A binder for the WxcM-like domain-containing protein from Comamonas faced a chemically mixed site. Leucine, isoleucine and phenylalanine side chains lay exposed on strands, bordered by loops bearing prolines and charged groups. Covering such a surface means displacing water from hydrocarbon while leaving polar groups either solvated or paired.

The target sequence was: MDPLLLSCGAIVYPSKVIPHAKGNILHGLKRSSPGYIDFGEAYFSMVSCGEVKGWKKHLRMSMNLLVPIGSICFHLEAEDGSSAEKVVLGENHYQRLFVPPGVWMAFEGVGQSTNLLLNIASIEHDPTESVTREFSR

The starting binder was a 117-residue nanobody: QVQLQESGGGLVQAGGSLRLSCAASGSDISTYMVGWYRQAPGKQRELVAVIIRGEYVYADSVKGRFTISRDNAKNTVYLQMDSLRPEDTAVYYCNARDSIGDGEAYWGQGTQVTVSS

In silico complex, binder last:
Amino acid sequence: MDPLLLSCGAIVYPSKVIPHAKGNILHGLKRSSPGYIDFGEAYFSMVSCGEVKGWKKHLRMSMNLLVPIGSICFHLEAEDGSSAEKVVLGENHYQRLFVPPGVWMAFEGVGQSTNLLLNIASIEHDPTESVTREFSR
Amino acid sequence: QVQLQESGGGLVQAGGSLRLSCAASGSDISTYMVGWYRQAPGKQRELVAVIIRGEYVYADSVKGRFTISRDNAKNTVYLQMDSLRPEDTAVYYCNARDSIGDGEAYWGQGTQVTVSS
């Protein structure tokens, strides 16, 4: 699969699953991977079915997001609101979502059980470089 | 701090080619995330090509027809548009963001591309 460029500026990259009899290997991010900017921190976040976290916009952080367990719908909006898109990632759609600075993001739990994302961020958490707003359906 | 000026738009017949330029002044944009957006009447603005840290990514609608490039010596980004179609008609905007620095983003004023059938 070629990378998918979204109108808002986010990019969906293919991500590898290596089958293994003792348990599959789900690739994350390499220093040589497309979309790698820098490494600041990595963290997991959970979201229950039907619940939404966000919106949030980062001014400096680039994010590389993976959903190894469950299913999460990412709501993405261009900084100036000129486009809005949705991307579903999950264990059956194992892809990596790159979100550059400036793109608004919210994420919604789709799976009925555990929904787990991994964010591999280009900078450490810094609350002074992000803004939030209310999500409305 | 950064000023972006697009040029190279115009009227062209379907199947033709145009080369857009985005000249930057004020600061060197060689490390910036740079891209070309377009907006047709009544449609959302869409990102069609971007350079991120040496990686070149294209929207599916333009893959194989458009090529983004940069000339760091001239502080300029280009969009070569080949095999143009009427649906490529839009105002094209250059955007540059200092994604590894302060995160500031800059836009040009746009250049009109009109593709006639």

Residues are numbered sequentially along each chain, not by an antibody scheme. All structures and binding outcomes here came from computation, and none was measured.

In the starting model, the binder's framework and its second complementarity-determining region (CDR2) covered target L5, I11 and F98. CDR1 rested against target P100, and CDR3 reached target R60, E79 and P101. Each step made one substitution in the parent sequence, meaning the best design up to that point.

The first step, I52H in CDR2, was predicted to be a large regression from the parent sequence. Isoleucine had rested against target F98, whereas with histidine the binder could not be placed reliably on the target. A polar ring was probably a poor partner for this hydrophobic patch.

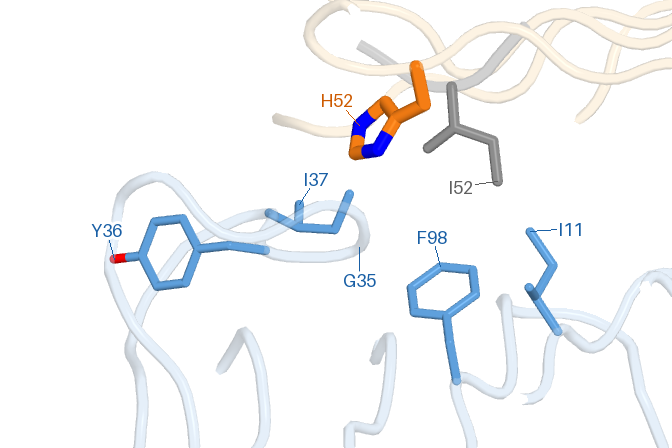
Binder substitution I52H is shown near target I11, I37 and F98, with the old side chain gray, the new one orange and target residues blue. Only one of the repeated predictions is pictured each time, with dashes for its possible hydrogen bonds; the description keeps to bonds found in a majority of the models.

Carrying G101Y in CDR3, the binder was predicted to bind far worse than the parent sequence. The glycine backbone had donated or accepted a hydrogen bond with target R60, and the variant had no convincing bound arrangement. Glycine lets a backbone approach closely, so there may have been no room for a ring.

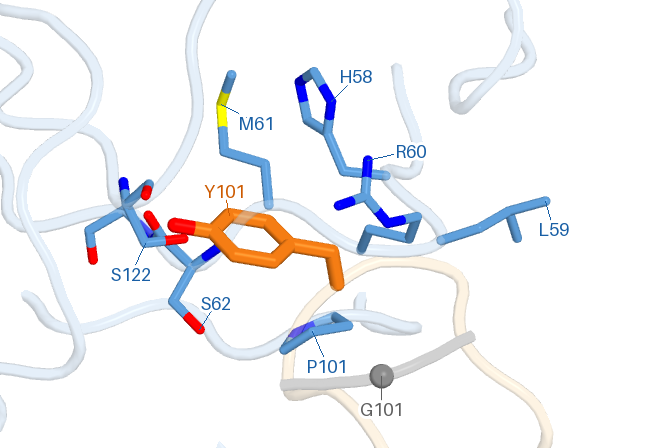
G101Y is overlaid on the parent's pose near target L59, R60, S62 and P101.

For the modelled complex, E55D in CDR2 was an affinity-reducing change. Glutamate had lain against target Y13 and P34, hydrogen-bonding to Y13 and the G35 backbone. Aspartate kept the Y13 bond and the P34 contact but lost the rest, plausibly because it is one methylene shorter.

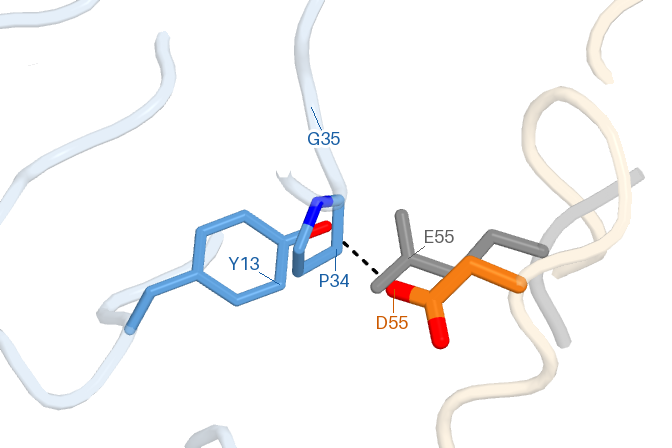
E55D is shown with target Y13, P34 and G35.

Our calculations indicated that R97F in CDR3 strongly disfavored complex formation. Arginine had formed a salt bridge with target E79 and lain against target P101 while hydrogen-bonding to its backbone. Phenylalanine offers neither a charge nor a side-chain donor, and no trustworthy complex emerged.

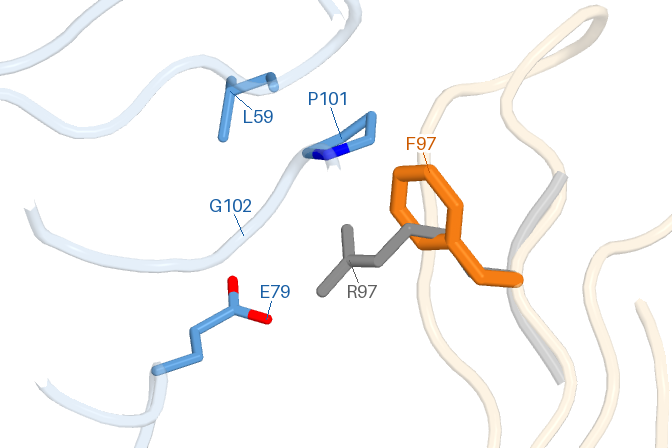
R97F is overlaid on the parent's pose near target L59, E79 and P101.

R97G, at the same position, was also a large predicted regression, again without a dependable placement. Glycine removed the side chain that had reached target E79 and P101. Since both a bulky and a minimal residue fared badly, the likely cause was the loss of arginine's own interactions.

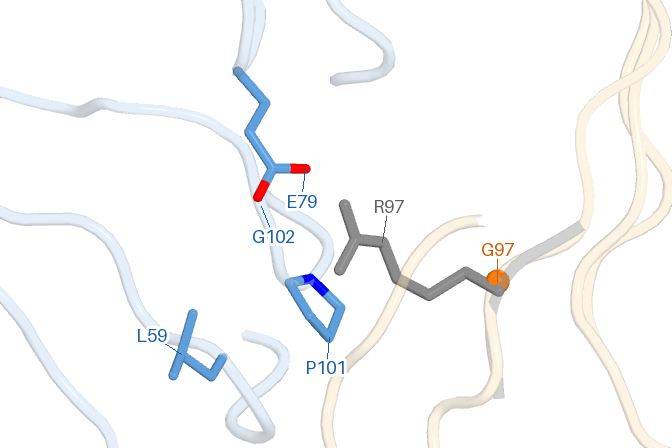
R97G is overlaid on the parent's pose near target E79, P101 and G102.

With D102T in CDR3, the binder was predicted to bind better, and this variant became the parent sequence. Aspartate had only grazed target L59 and R60, and threonine grazed R60 alone. These contacts did not explain the gain, which came despite the removal of a negative charge near an arginine.

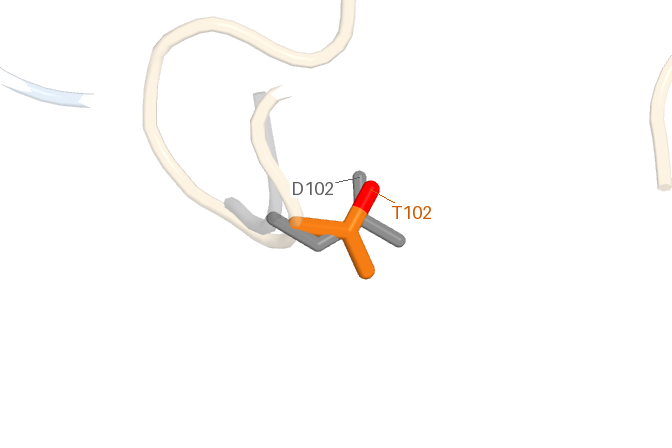
D102T is shown with no target residue close enough to be drawn.

In the modelled complex, E55W in CDR2 lowered affinity. Tryptophan settled against target S32, S33 and P34, giving up glutamate's hydrogen bonds to Y13 and G35. Elsewhere, binder Q44 lost contact with target S83, and binder K63 lost its salt bridge to target D2. As with aspartate, the result suggested that glutamate's combination of reach and polarity suited this spot.

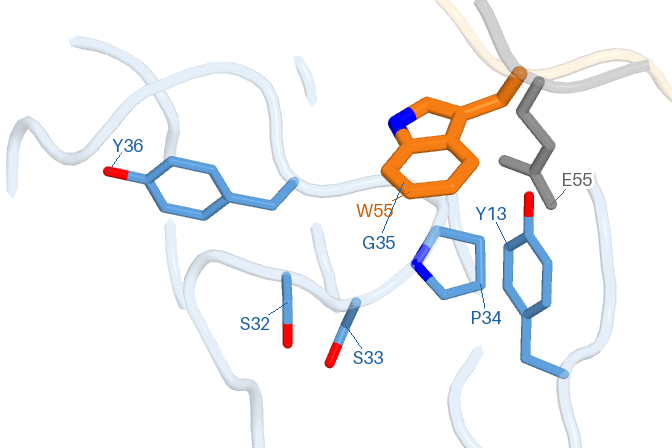
E55W is shown with target Y13, S32, S33, P34 and G35.

The calculations indicated that Y56P in CDR2 favored complex formation, and it joined D102T in the parent sequence. Neither residue made a lasting target contact. Binder Q44 lost its contact with target S83, binder R45 its salt bridge to target D80, and binder E55 its hydrogen bond to target Y13, so the contacts did not account for the gain. Proline restricts the backbone and may have steadied a useful CDR2 shape.

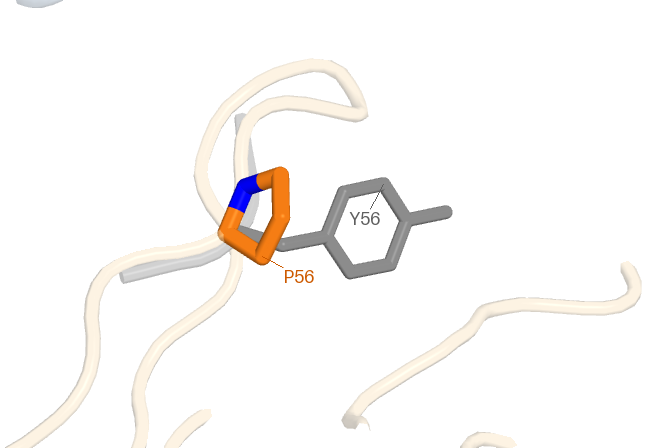
Y56P is shown with no target residue near enough to appear.

S99T in CDR3 was a predicted improvement on the parent sequence and was carried forward as well. Serine had by then only skimmed target R60, S62 and P101. Threonine packed against target I37, while binder L47 gained a contact with target S7. The added methyl group probably gave this small polar residue a way to meet a hydrophobic neighbor.

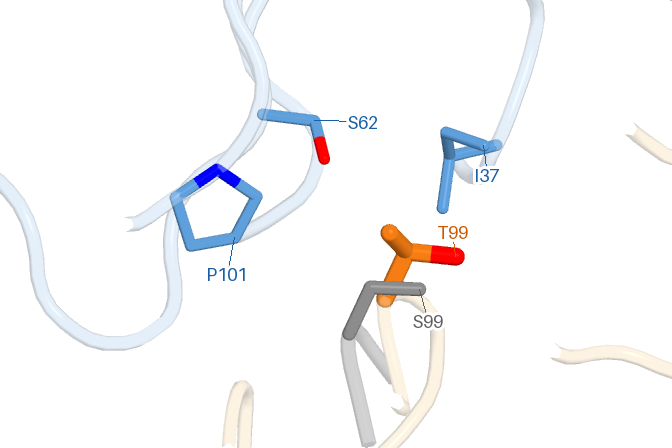
S99T is shown with target I37, S62 and P101.

Carrying R53W in CDR2, the binder was expected to bind much like the parent sequence, which was retained. Arginine had lightly touched target Y36 and I37, whereas tryptophan hydrogen-bonded to the Y36 backbone. A new hydrogen bond need not bring a net gain, because both partners must first give up bonds to water.

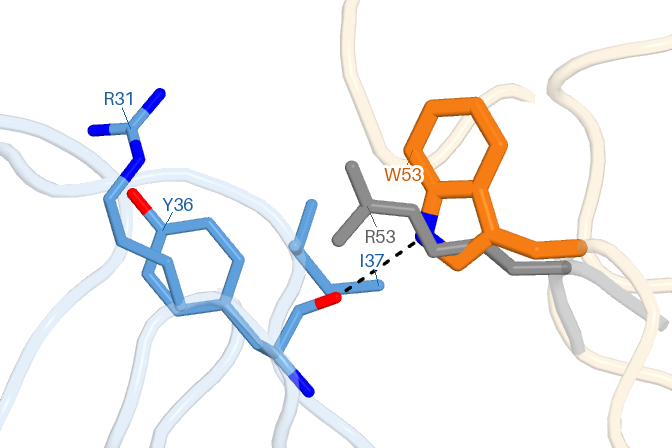
R53W is shown with target R31, Y36 and I37.

R53N, at the same position, reduced the computed affinity. Asparagine also replaced arginine's light contacts with a hydrogen bond to the target Y36 backbone, and binder I52 gained packing against target I37. The contacts therefore left the decline unexplained, although asparagine was the smallest of the residues compared here.

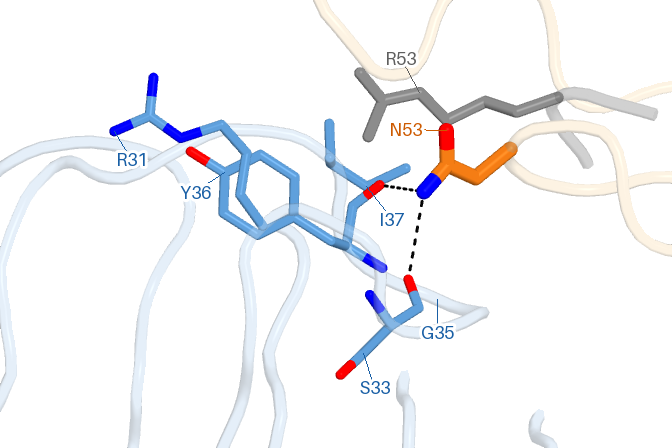
R53N is shown with target R31, G35, Y36 and I37.

Our calculations indicated that G103P in CDR3 strongly disfavored binding. Glycine had only brushed target L59, R60 and P101, and proline pressed against L59 and R60. However, contacts vanished between binder M33 and target F98, binder L47 and target S7, and binder V57 and target P3. The rigid ring may have reshaped CDR3 and shifted how the whole binder sat.

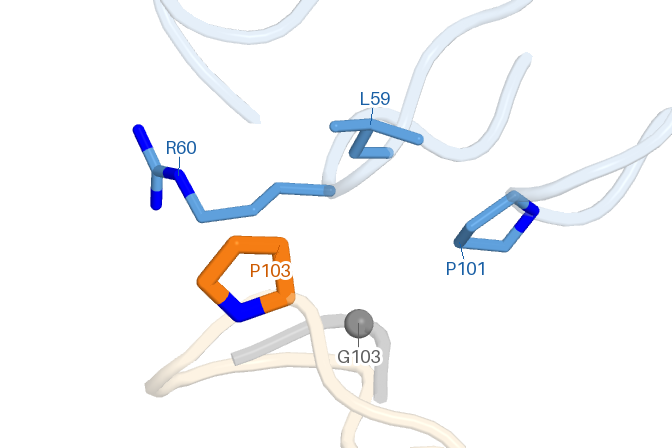
G103P is shown with target L59, R60 and P101.

G103Y was a predicted regression from the parent sequence. Tyrosine leaned on target R60, which glycine had scarcely reached, but binder R97 lost its hydrogen bond to the target P101 backbone. Binder T99 and L47 also parted from target I37 and S7, respectively. As with proline, a local contact seemed to come at the expense of others.

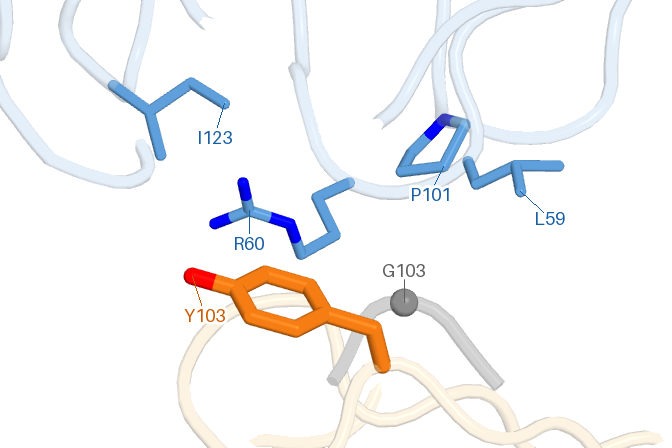
G103Y is shown with target L59, R60, P101 and I123.

With I52L in CDR2, the binder was predicted to bind about as well as the parent sequence, so isoleucine stayed. Leucine preserved the packing against target F98, although binder T99 lost its contact with target I37. Unlike histidine, leucine kept the position aliphatic, which probably mattered more than where the side chain branched.

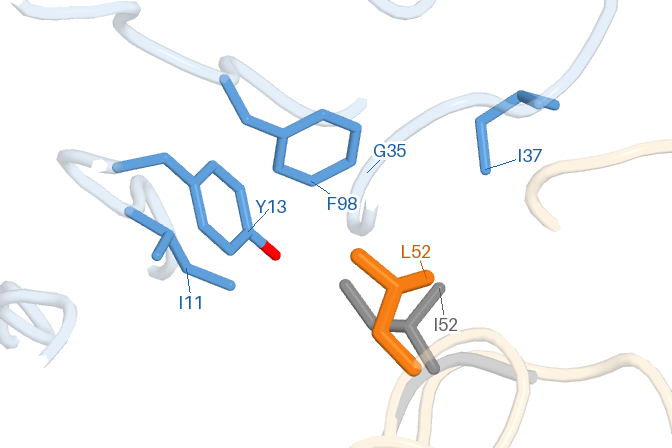
I52L is shown with target I11, I37 and F98.

For the modelled complex, I52V was an affinity-neutral change and was not adopted. The shorter valine traded isoleucine's packing against target F98 for glancing contacts with I11, G35, I37 and F98. The patch apparently tolerated a looser fit from a side chain that remained nonpolar.

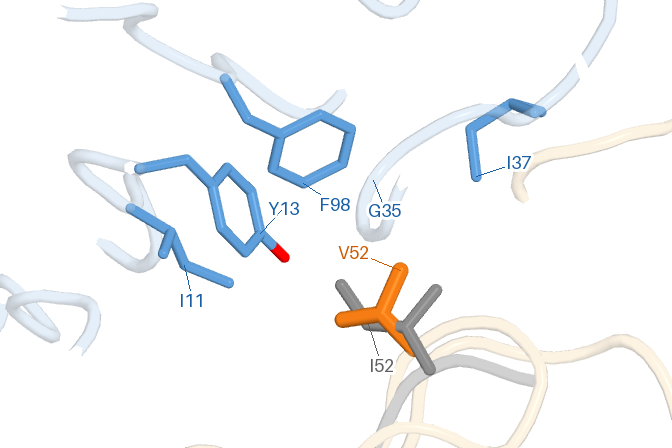
I52V is shown with target I11, G35, I37 and F98.

The calculations indicated that I100S in CDR3 was roughly neutral toward complex formation, leaving the parent sequence unchanged. Both isoleucine and serine made only marginal contact with target I37. That a hydrophobic residue could give way to a small polar one suggested that this side chain contributed little.

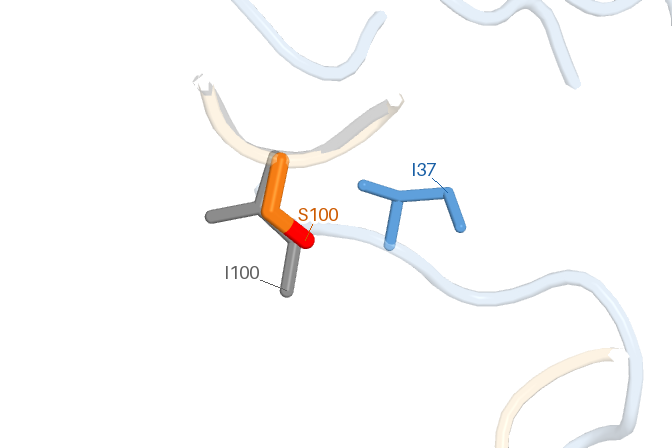
I100S is shown beside target I37.

G103F in CDR3 was computed to be a setback relative to the parent sequence. In place of glycine's faint contacts, phenylalanine lay against target R60, while binder T99 lost its hold on target I37. Phenylalanine lacks tyrosine's hydroxyl, so their shared decline pointed to the bulk of the ring or the loss of glycine's flexibility.

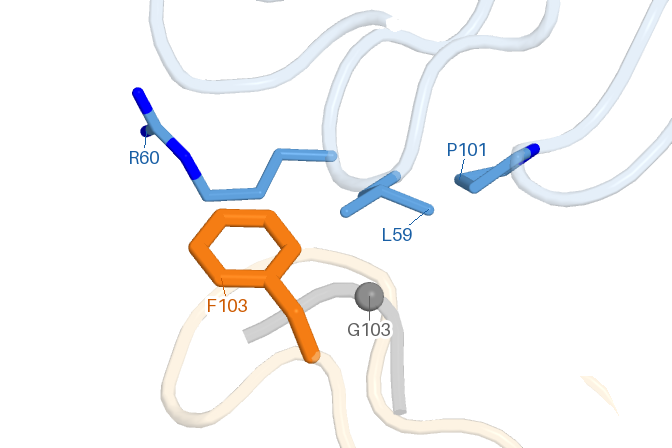
G103F is shown with target L59, R60 and P101.

Carrying I100V in CDR3, the binder was predicted to bind like the parent sequence, and the substitution was not kept. Valine, like isoleucine, just reached target I37. Together with the serine variant, this suggested a permissive position at the edge of the interface.

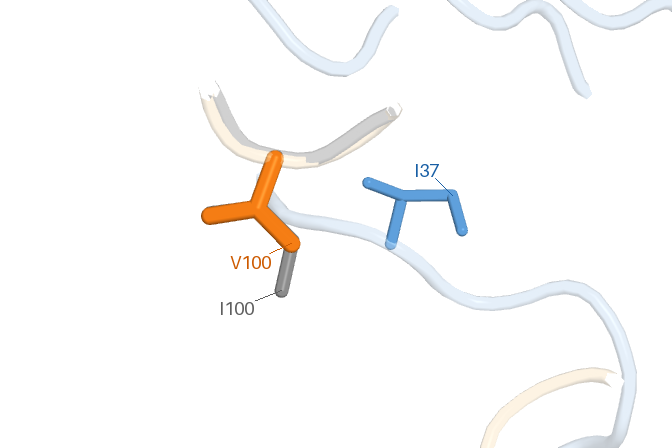
I100V is shown beside target I37.

The best design of the series combined Y56P, S99T and D102T, and it was predicted to bind far better than the start, with a confidently modelled interface.

Its sequence was: QVQLQESGGGLVQAGGSLRLSCAASGSDISTYMVGWYRQAPGKQRELVAVIIRGEPVYADSVKGRFTISRDNAKNTVYLQMDSLRPEDTAVYYCNARDTIGTGEAYWGQGTQVTVSS

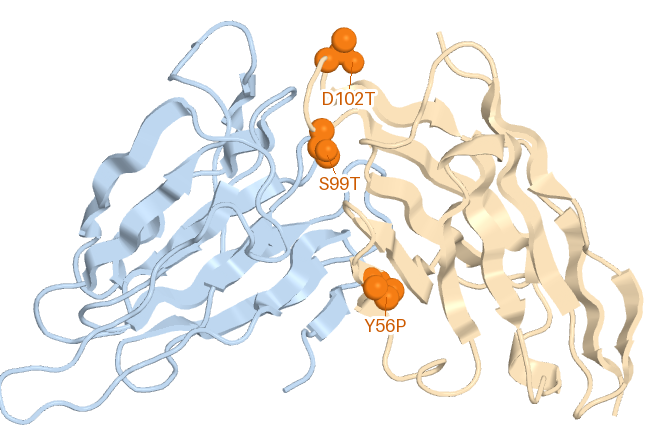
The whole final complex is shown with the target pale blue, the binder pale orange and the side chains that differ from the start as orange spheres.

Taken together, the predictions favored a binder with a hydrophobic face and a few well-placed polar groups. In the final model, binder M33 covered target F98 and P100, while binder L47, V50 and V57 gathered around target L5 and binder Q44 met target S82. None of those positions was varied, so their roles rested on the structure alone. Against target F98, binder position 52 accepted isoleucine, leucine or valine, but histidine was strongly disfavored.

In CDR3, the predictions favored arginine at 97 to engage target E79 and the P101 backbone, threonine at 99 to meet target I37, and glycine at 101 for a backbone hydrogen bond to target R60. Glycine was also preferred at 103. The substitutions to avoid were removal of R97, tyrosine at 101, and proline or an aromatic ring at 103.

Around the edges of the interface, the predictions favored proline at binder position 56 and threonine at 102, for reasons that direct contacts did not reveal. Glutamate outperformed aspartate and tryptophan at 55, although that comparison preceded Y56P and the loss of the bond to target Y13. Binder position 53 accommodated arginine or tryptophan better than asparagine, and position 100 was indifferent among isoleucine, valine and serine.